# Reading the Interface: A Binder for a Haloacid Dehalogenase

The target is a haloacid dehalogenase from Candidatus Peregrinibacteria.

Target sequence: MDAIIFDFDGVIVDSEKYWRREEKKFFNSVIPHWNEADHHKIVGMTMAGSYELFKKEYKIAISLEKYLEKYRDIARRVYEQCSLIEGMTVLLGKLQKATIPLAVASSAPGEWVRHILKNQGIIGYFRAIVTAEDIGEHEGKPKPAIYLLTAKKLGVRPETCIAIEDATNGILAAKTAGMQCIGVDFPDGTPQDLSQADFVITNFNELSVERLQSLI

Starting binder sequence: HHHHDRGLRRWSSELSRLFASLFALIRKLANGEGTVDEIVEEFKKLMAELKDMSDDDKPVARRFMLRVIRYFHRNFPDDERFAELLEELSQ

This is the structural model for those sequences.
């Protein structure tokens, strides 16, 4: 095992419960007849990706530019409320002590990801931080580009990486990149299809350096 | 007392198929495919499969089934069958 790559939302921070609440309000306000059952489809996507997905099935009342503007205000409210996922700081400390390279691969805008990592005092753990702006406009999860770029920035092969993900789209991206993937089943998010993950956990206390090294 | 830790257990093909089947029910709801009656009956079949799963897989499967049934109960609060299934699975 040469690296561990963390998703951000729902893995590092408990943001998914706030995203679910805020996004339901937002989509109902800008998408006539939006079906709440469709929410699971956009978990782990970029904001622009969610617009493109929903535009295929709905009439969205506003332009992409206005959609992204409103989404930015929502993101601020979400990230002001969220906290680190239980056990994250302990896990990061153990991995750093074992000198395992760590990275973040997130569909969120880089300014928010870095701001939160700094404020939580954990940005120094990560050798690479790859975010929405670093990949092509149409290359977001479930496409593998973000994970391939992260492995490249770390100087490691994808098949020697473990990705930690909570979302269907992120798991598909990591597996398509050729990585081992740990799915996290934390209680407050919208249900996601974890079936393509190699392993599933319900709390970070299930992970140890020894357990992680045994996966490859 | 010491515990031997052999590493994380790989997700079995049986557990993977169960998760895929449970999520397929969520997709049916989202796409307007099938009826609530069909979703209830398919969920009951998956609960029966839980009984045959290994002792290692059962707790993981049960937790995910609980999340899925809570999701359906939220979407159909007046359908008592989802509340009944949630109660049964919580025991």
């Amino acid at each position: 095992m040469d690296a561990i790559i963390f998703d951000f939302d729902g893995v590092i921070v408990d943001s998914e419960k706030y995203w679910r609440r805020e996004e339901k309000k937002f989509f109902n306000s800008v998408i006539p007849h939006w079906n709440e059952a469709d929410h699971h489809k956009i978990v782990g996507m970029t904001m622009a990706g969610s617009y493109e997905l929903f535009k295929k099935e709905y009439k969205i009342a506003i332009s992409l530019e206005k959609y992204l503007e409103k989404y930015r205000d929502i993101a601020r409210r979400v990230y002001e409320q969220c906290s680190l996922i239980e056990g994250m700081t302990v896990l990061l400390g153990k991995l750093q002590k074992a000198t395992i390279p760590l990275a973040v691969a997130s569909s969120a805008p880089g300014e928010w990801v870095r701001h939160i990592l700094k404020n939580q005092g954990i940005i120094g753990y990560f050798r690479a931080i790859v975010t929405a702006e670093d990949i092509g406009e149409h290359e977001g999860k479930p496409k593998p580009a973000i994970y391939l770029l992260t492995a490249k920035k770390l100087g490691v092969r994808p098949e020697t990486c473990i990705a930690i993900e909570d979302a269907t789209n992120g798991i598909l991206a990591a597996k398509t990149a050729g990585m081992q993937c740990i799915g996290v089943d934390f209680p407050d998010g919208t249900p996601q299809d974890l079936s393509q993950a190699d392993f599933v956990i319900t709390n970070f206390n299930e992970l140890s350096v020894e357990r992680l090294q045994s996966l490859i | 007392h010491h515990h031997h830790d052999r590493g994380l257990r790989r997700w079995s093909s049986e557990l993977s198929r169960l998760f895929a089947s449970l999520f397929a029910l969520i997709r049916k709801l989202a796409n307007g495919e099938g009826t609530v009656d069909e979703i209830v009956e398919e969920f009951k079949k998956l609960m029966a499969e839980l009984k045959d799963m290994s002792d290692d897989d059962k707790p993981v499967a049960r937790r995910f089934m609980l999340r899925v049934i809570r999701y359906f109960h939220r979407n159909f609060p007046d359908d008592e069958r989802f509340a009944e299934l949630l109660e049964e699975l919580s025991q």

Every structure and every binding effect described here comes from computation; none has been measured in a laboratory.

## Helix 3, helix 1 and the N-terminal loop

Q: If Leu66 to Lys and Asn75 to Tyr, both on helix 3, went into the starting binder, would the complex with the target be more or less stable?

A: More stable, according to the prediction, so this mutant becomes the running best. Position 66 reaches nothing on the target before or after. Asn75 was equally idle, but Tyr75 now lies against the target's Ala37. An aromatic ring offers more surface for such contact than a small amide, which probably helps, although the two mutations are not tested apart. The binder's Leu8 and Phe64 each give up some packing elsewhere.

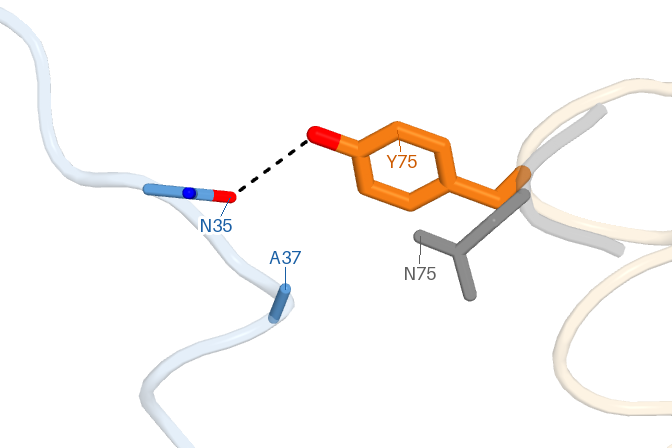
Close-up of Asn75 to Tyr, with the old side chain in gray, the new one in orange, and the target's Asn35 and Ala37 in blue. Only one of the repeated predictions is pictured each time, with dashes for its possible hydrogen bonds; the description keeps to bonds found in a majority of the models.

Q: Imagine a version of this binder that differs from the running best only by Arg10 to Pro in the N-terminal loop and Arg63 to His on helix 3. How would its affinity for the target compare?

A: Lower than the reference, the model predicts, and the running best stays. Arg10 had a hydrogen bond to the target's Gln180 and a salt bridge with its Asp198; Pro10 keeps only the packing against Phe199. His63 still touches Thr202 and adds hydrogen bonds to Asp185. The likely cost is the charge lost at position 10, since proline cannot form a salt bridge, but the pair is tested only together.

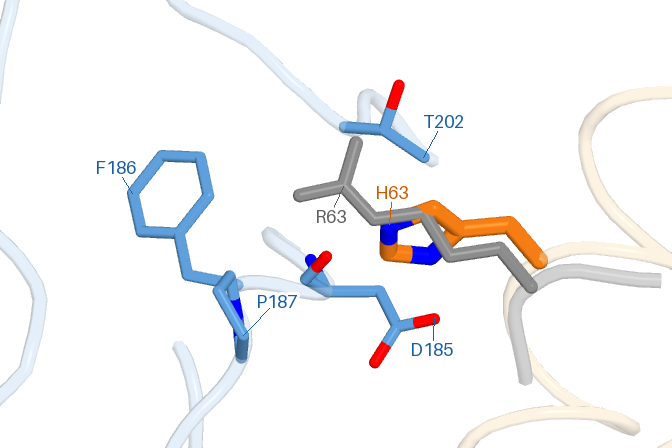
Close-up of Arg63 to His, with the target's Asp185, Phe186, Pro187 and Thr202.

Q: Characterise the effect of Gly7 to Ala, in the N-terminal loop, and Ala30 to Ser, on helix 1, on binding to the target.

A: Neutral: predicted binding is about unchanged, and neither mutation is carried forward. Residue 7 only grazes the target's Arg211 in both versions. At position 30, the backbone hydrogen bond to Asn35 disappears while Ser30 gains one to Asp38, and the packing against Ala37 persists. One polar contact seems to have been exchanged for another, which would fit the flat result.

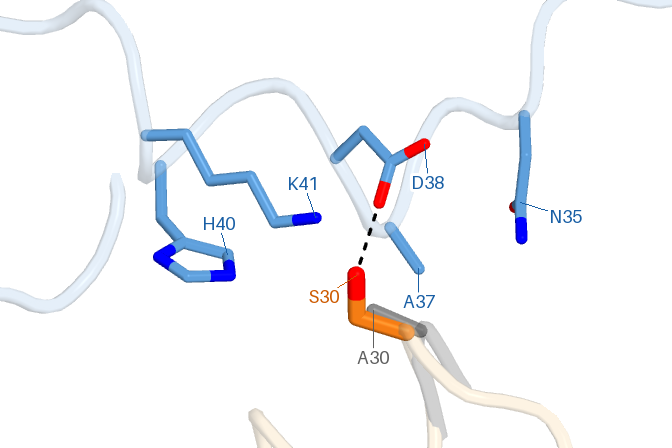
Close-up of Ala30 to Ser, with the target's Asn35, Ala37, Asp38, His40 and Lys41.

## Helix 1 around Phe23, and the N-terminal loop

Q: If Phe23 to Trp on helix 1 and Val68 to Ile on helix 3 went into the binder, would the complex with the target be more or less stable?

A: Less stable, by prediction; the running best is kept. The new side chains do not lack contacts: Trp23 retains the target's His40, Gln192 and Asp193 and adds Pro191, which Ile68 now also packs against. Meanwhile the binder's Ile26 leaves Pro191, and Ser16 loses its hydrogen bond to the backbone of Ser195. The extra bulk may be crowding out neighbours, though the contacts cannot say which mutation is responsible.

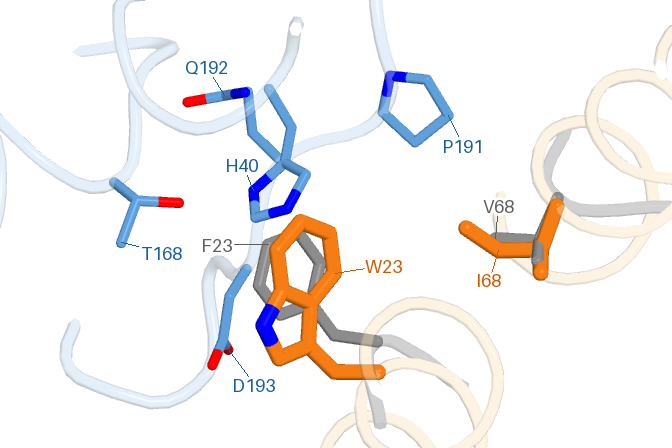
Close-up of Phe23 to Trp and Val68 to Ile, with the target's His40, Thr168, Pro191, Gln192 and Asp193.

Q: Imagine a version that differs from the running best only by Leu8 to Ile in the N-terminal loop and Phe23 to Asn on helix 1. How would its affinity for the target compare?

A: Far lower than the reference, as predicted, so the running best stands. Leu8 had been packing against the target's Leu207, Arg211 and Leu215, and Phe23 against His40, Gln192 and Asp193. In the mutant the model finds no docking arrangement it trusts, leaving no new contacts to read. Swapping a large aromatic side chain for a small polar one is a plausible cause, but the two changes are not separated here.

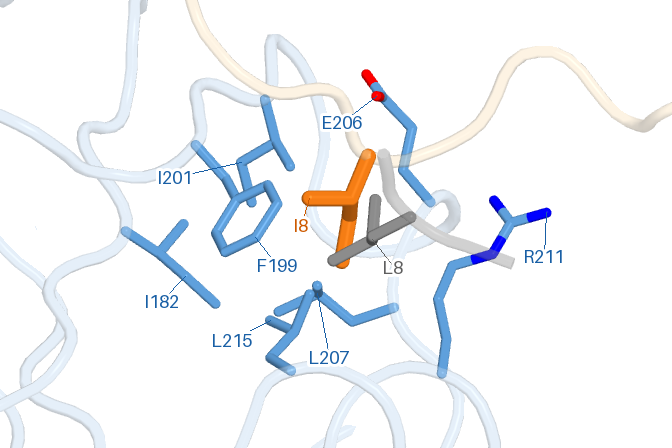
Close-up of Leu8 to Ile, with the target's Ile182, Phe199, Ile201, Glu206, Leu207, Arg211 and Leu215.

Q: Characterise the effect of Arg9 to His, in the N-terminal loop, on binding to the target.

A: Unfavourable: binding is predicted to suffer, and Arg9 stays in the running best. Arg9 itself had only a marginal contact with the target's Phe199, and His9 gains a backbone-to-backbone hydrogen bond with Val200. The losses are next door. Arg10 drops both its hydrogen bond to Gln180 and its salt bridge with Asp198, and Trp11 drops its backbone hydrogen bond with Asp198. The harm therefore probably comes from a shifted loop rather than from the histidine's own contacts.

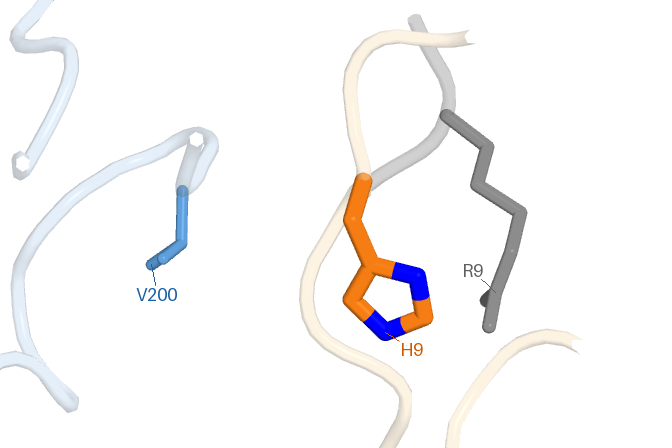
Close-up of Arg9 to His, with the old binder laid onto the new pose and the target's Val200 shown.

## Helix 3 around Arg67, and helix 1 beside it

Q: If Arg63 to Asn and Arg67 to Ile, both on helix 3, went into the binder, would the complex with the target be more or less stable?

A: Less stable, the prediction says, and both arginines remain. Arg67 had a salt bridge with the target's Asp185 and hydrogen bonds to the backbone of Phe186, Gly189 and Thr190. Ile67 can only pack, against Pro187, Thr190 and Pro191. Asn63 trades its contact with Thr202 for a hydrogen bond to the backbone of Asp185. Replacing a charged side chain with a greasy one beside an acidic residue is a likely reason, but Arg10 also loses its polar contacts and the mutations are paired.

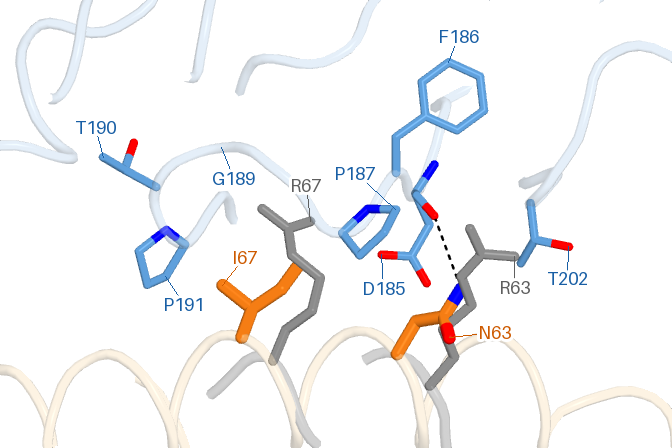
Close-up of Arg67 to Ile and Arg63 to Asn, with the target's Asp185, Phe186, Pro187, Gly189, Thr190, Pro191 and Thr202.

Q: Imagine a version that differs from the running best only by Ala30 to Trp on helix 1 and Tyr75 to Leu on helix 3. How would its affinity for the target compare?

A: Lower than the reference, in the model's estimate; the running best is unchanged. Trp30 packs against the target's Ala37 and His40 and hydrogen-bonds to the backbone of Ala37, while Leu75 moves from Ala37 to Glu36. Around them, Phe23 and Ile26 lose His40, and Leu29 loses Ala37. A side chain as large as tryptophan may be pushing these neighbours away, though the loss of Tyr75 could contribute too.

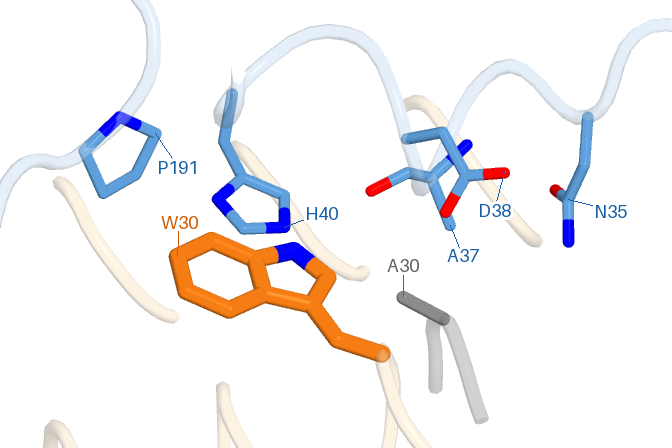
Close-up of Ala30 to Trp, with the target's Asn35, Ala37, Asp38, His40 and Pro191.

Q: Characterise the effect of Phe64 to Leu, on helix 3, on binding to the target.

A: Unfavourable: predicted binding weakens, and Phe64 is retained. Phe64 made only light contact with the target's Asp185 and Gln192, and Leu64 reaches neither, plausibly because it is smaller and lacks the ring. In the loop, Arg10 loses Gln180, and Trp11 loses its backbone hydrogen bond with Asp198 and its packing on Phe199. New contacts, including a salt bridge from Arg9 to Glu206, do not make up for this in the prediction.

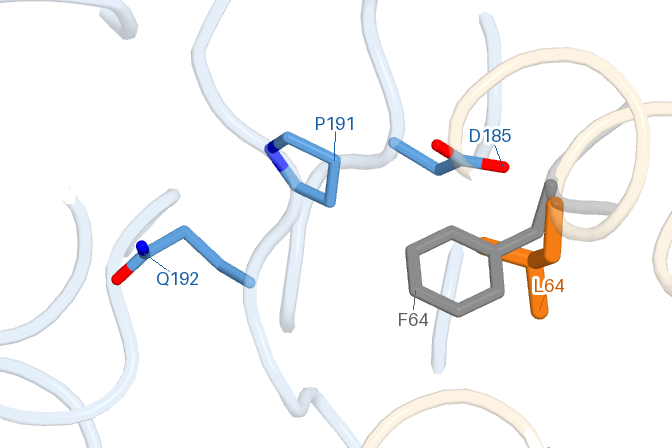
Close-up of Phe64 to Leu, with the target's Asp185, Pro191 and Gln192.

Q: If Leu8 to Ile in the N-terminal loop and Phe23 to Ile on helix 1 went into the binder, would the complex with the target be more or less stable?

A: Far less stable, by prediction, so neither is adopted. Again the model settles on no credible docked arrangement, and what replaces the old contacts of Leu8 and Phe23 is unknown. Isoleucine is greasy, so polarity at position 23 cannot be the whole explanation for such a failure; losing the aromatic ring is a reasonable suspect. The change at position 8 is still a confounder.

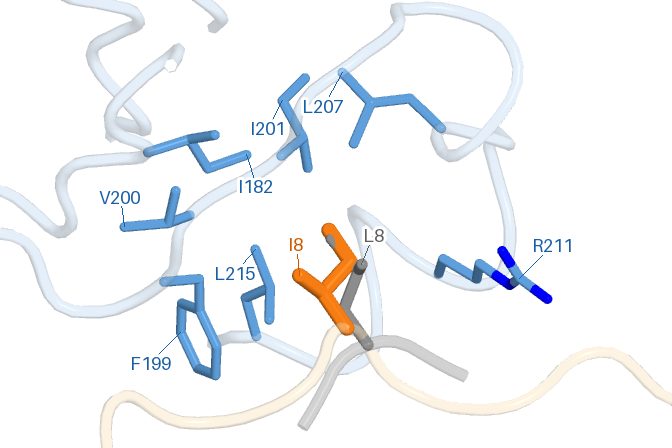
Close-up of Leu8 to Ile, with the target's Ile182, Phe199, Val200, Ile201, Leu207, Arg211 and Leu215.

## Position 64 and the charged residues nearby

Q: Imagine a version that differs from the running best only by Phe64 to Tyr on helix 3. How would its affinity for the target compare?

A: Higher than the reference, the model predicts, and Tyr64 enters the running best. Where Phe64 only brushed Asp185 and Gln192 of the target, Tyr64 hydrogen-bonds to the backbone of Gln192. The probable reason is simple: tyrosine keeps the aromatic ring and adds a polar hydroxyl. Nearby, Phe23 now packs against Pro191 and Arg27 forms a salt bridge with Asp193.

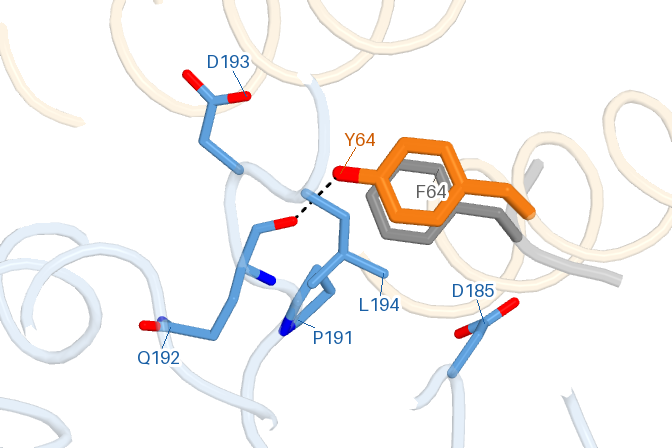
Close-up of Phe64 to Tyr, with the target's Asp185, Pro191, Gln192, Asp193 and Leu194.

Q: Characterise the effect of Phe19 to Met, on helix 1, and Tyr64 to Asn, on helix 3, on binding to the target.

A: Strongly unfavourable: binding is predicted to be far weaker, and the running best holds. Phe19 packed against the target's Leu194 and Ser195; Met19 only skims Asp193 and Ser195. Asn64 exchanges the hydrogen bond to the backbone of Gln192 for one to Asp185. Ser16 and Arg67 also lose hydrogen bonds to the backbone of Ser195 and Gly189. Two aromatic rings vanish at once, which may explain the size of the drop, but not how it divides.

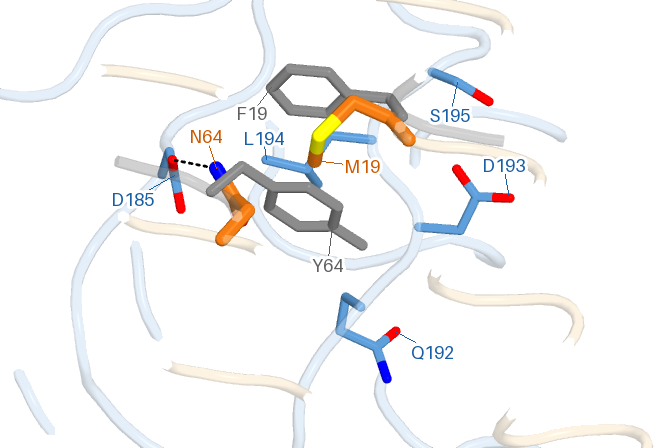
Close-up of Tyr64 to Asn and Phe19 to Met, with the target's Asp185, Gln192, Asp193, Leu194 and Ser195.

Q: If Arg10 to Phe in the N-terminal loop and Tyr64 to Arg on helix 3 went into the binder, would the complex with the target be more or less stable?

A: Less stable, as modelled, and neither mutation is kept. Phe10 packs against the target's Phe199 and Arg211 but abandons Gln180 and Asp198. Arg64 does well on paper, with a salt bridge to Asp185 and the hydrogen bond to the backbone of Gln192 preserved. Yet Phe23 loses Pro191 and Arg27 loses Asp193. The uncharged ring at position 10 leaves Asp198 without its partner, a likely but unisolated cost.

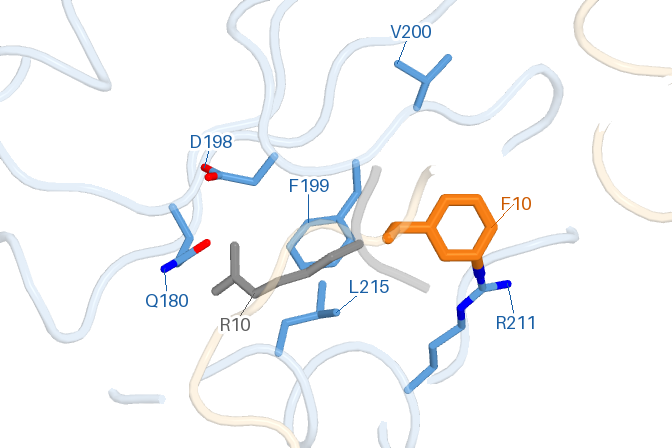
Close-up of Arg10 to Phe, with the target's Gln180, Asp198, Phe199, Val200, Arg211 and Leu215.

Q: Imagine a version that differs from the running best only by Arg63 to His and Arg74 to Glu, both on helix 3. How would its affinity for the target compare?

A: Higher than the reference, by prediction, and both mutations are carried forward. Arg74 sat near the target's Arg20, like charge facing like; Glu74 forms a salt bridge with it. His63 gives up a salt bridge with Asp185 but keeps a hydrogen bond to it and packs against Asp185 and Thr202. Turning a repulsion into an attraction is the likelier source of the gain, although His63 arrives in the same step.

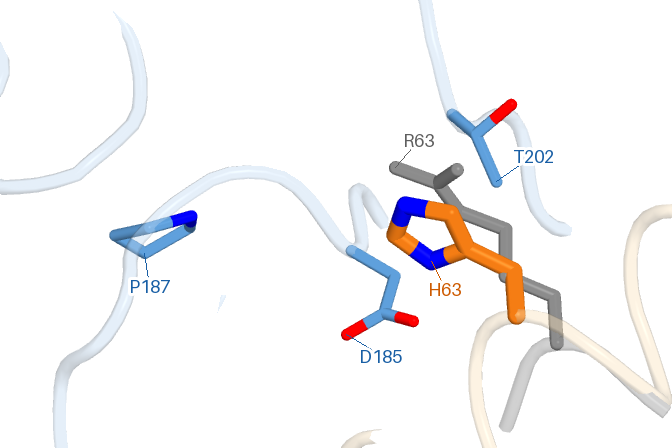
Close-up of Arg63 to His, with the target's Asp185, Pro187 and Thr202.

## The N-terminal loop, and helix 3 at Tyr71

Q: Characterise the effect of Leu8 to Phe and Trp11 to Val, both in the N-terminal loop, on binding to the target.

A: Favourable: binding is predicted to improve, and this mutant becomes the running best. Phe8 keeps the target's Phe199, Leu207, Arg211 and Leu215 and also reaches Ile182 and Leu212. Val11 keeps the backbone hydrogen bond with Asp198 and the packing on Phe199 and Val200, but leaves Leu194 and Ser195. The larger ring filling a greasy pocket is a plausible benefit; what Val11 contributes is not isolated.

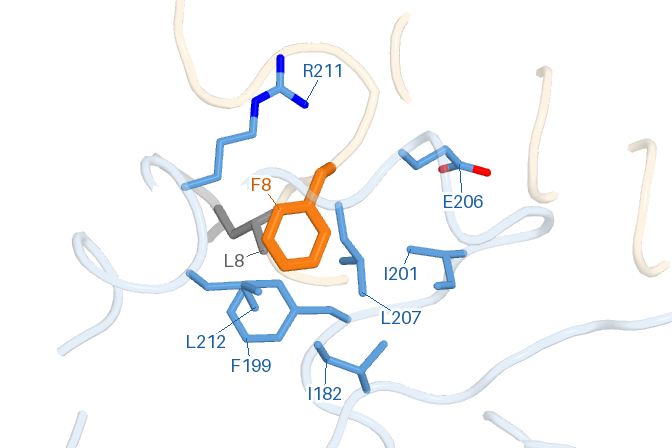
Close-up of Leu8 to Phe, with the old binder laid onto the new pose and the target's Ile182, Phe199, Ile201, Glu206, Leu207, Arg211 and Leu212.

Q: If Arg6 to Glu in the N-terminal loop and Tyr71 to Phe on helix 3 went into the binder, would the complex with the target be more or less stable?

A: About equally stable, the prediction suggests, so the running best stays as it is. Residue 6 touches nothing on the target either way. Phe71 still packs against Arg20 and Pro191, swapping Thr190 for Glu36 and Ala37. Tyr71 was making no hydrogen bond to the target in the running best, so losing its hydroxyl would be expected to cost little.

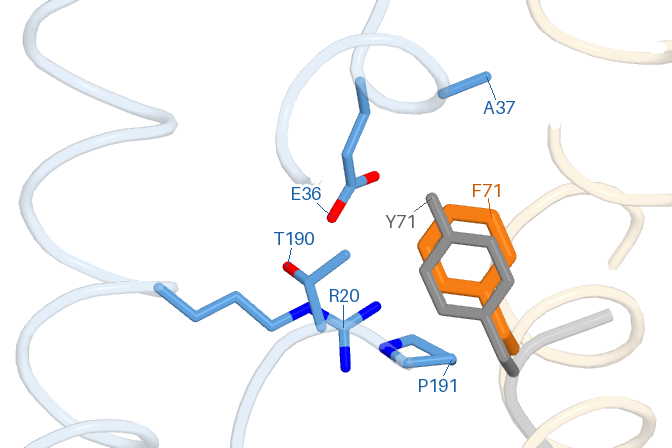
Close-up of Tyr71 to Phe, with the target's Arg20, Glu36, Ala37, Thr190 and Pro191.

Q: Imagine a version that differs from the running best only by Arg6 to Gly and Phe8 to Ile, both in the N-terminal loop. How would its affinity for the target compare?

A: Comparable, roughly unchanged in the prediction, and neither mutation is adopted. Gly6 merely grazes the target's Glu206. Ile8 holds on to Ile182, Phe199, Leu207, Arg211 and Leu215, and exchanges Leu212 for Ile201. Both side chains are bulky and greasy, which probably explains why the pocket accepts either.

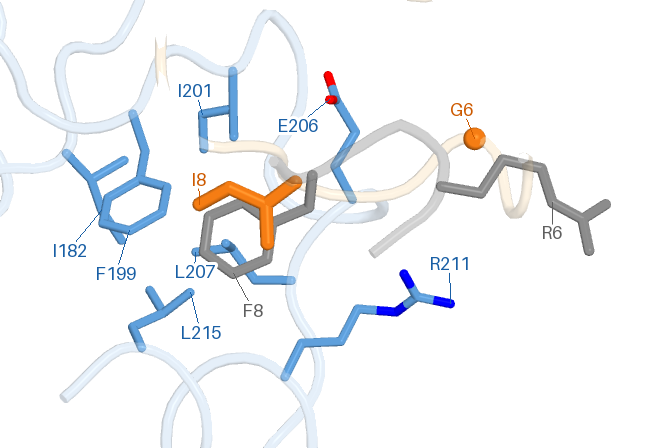
Close-up of Phe8 to Ile and Arg6 to Gly, with the target's Ile182, Phe199, Ile201, Glu206, Leu207, Arg211 and Leu215.

Q: Characterise the effect of Arg9 to Ala and Arg10 to Gln, both in the N-terminal loop, on binding to the target.

A: Neutral: binding is predicted to be about unaltered, and the running best is kept. Gln10 loses the hydrogen bond to the target's Gln180 and the salt bridge with Asp198, keeping only Phe199. In return, Ala9 forms a backbone-to-backbone hydrogen bond with Val200, and Gly7 gains backbone hydrogen bonds to Thr202. These new bonds may offset the lost charge pairing.

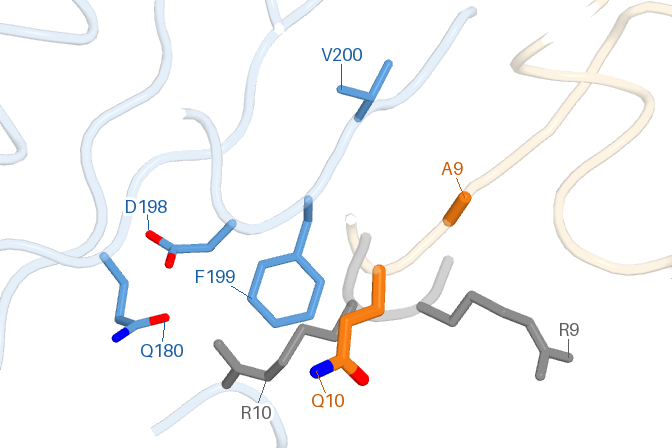
Close-up of Arg10 to Gln and Arg9 to Ala, with the target's Gln180, Asp198, Phe199 and Val200.

## What this target wants from a binder

The overall best is the mutant that brought in Phe8 and Val11, which also carries Tyr64, His63, Glu74, Lys66 and Tyr75. It is predicted to bind far better than the starting design.

Final binder sequence: HHHHDRGFRRVSSELSRLFASLFALIRKLANGEGTVDEIVEEFKKLMAELKDMSDDDKPVARHYMKRVIRYFHEYFPDDERFAELLEELSQ

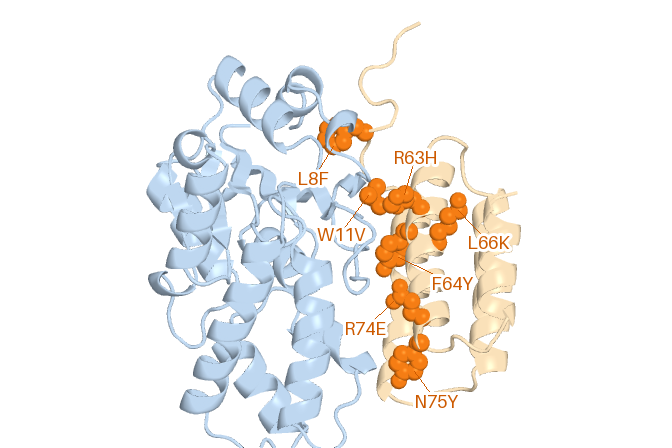
The whole final complex, with the target in pale blue, the binder in pale orange, and the side chains that differ from the start as orange spheres.

The predictions favor a bulky, greasy side chain at position 8, set among the target's Phe199, Leu207, Arg211 and Leu215. Phenylalanine and isoleucine come out about even there, the latter tested alongside Gly6.

On helix 1, they favor keeping Phe23 against His40 and Gln192, and Phe19 against Leu194. Every replacement tried at either position lost, though always with a partner mutation. Position 30 is best kept small: serine is tolerated, whereas tryptophan, paired with Leu75, is not.

On helix 3, position 64 gives the clearest lesson, because two mutations were tested there alone: leucine hurts and tyrosine helps, so a ring with a hydroxyl suits the spot beside Gln192. Arg67 looks valuable for the acidic Asp185 and the backbone around it. Acidic Glu74 suits Arg20, and Tyr75 suits Ala37, each with the caution that it arrived with a companion.

Arg10 pairs sensibly with Asp198, but it seems helpful rather than essential: proline and phenylalanine came with losses, while glutamine beside Ala9 did not. What to avoid, then, is like charge near Arg20, greasy replacements for Arg67, oversized side chains at position 30, and changes such as His9 that disturb the loop's contacts with Gln180 and Asp198.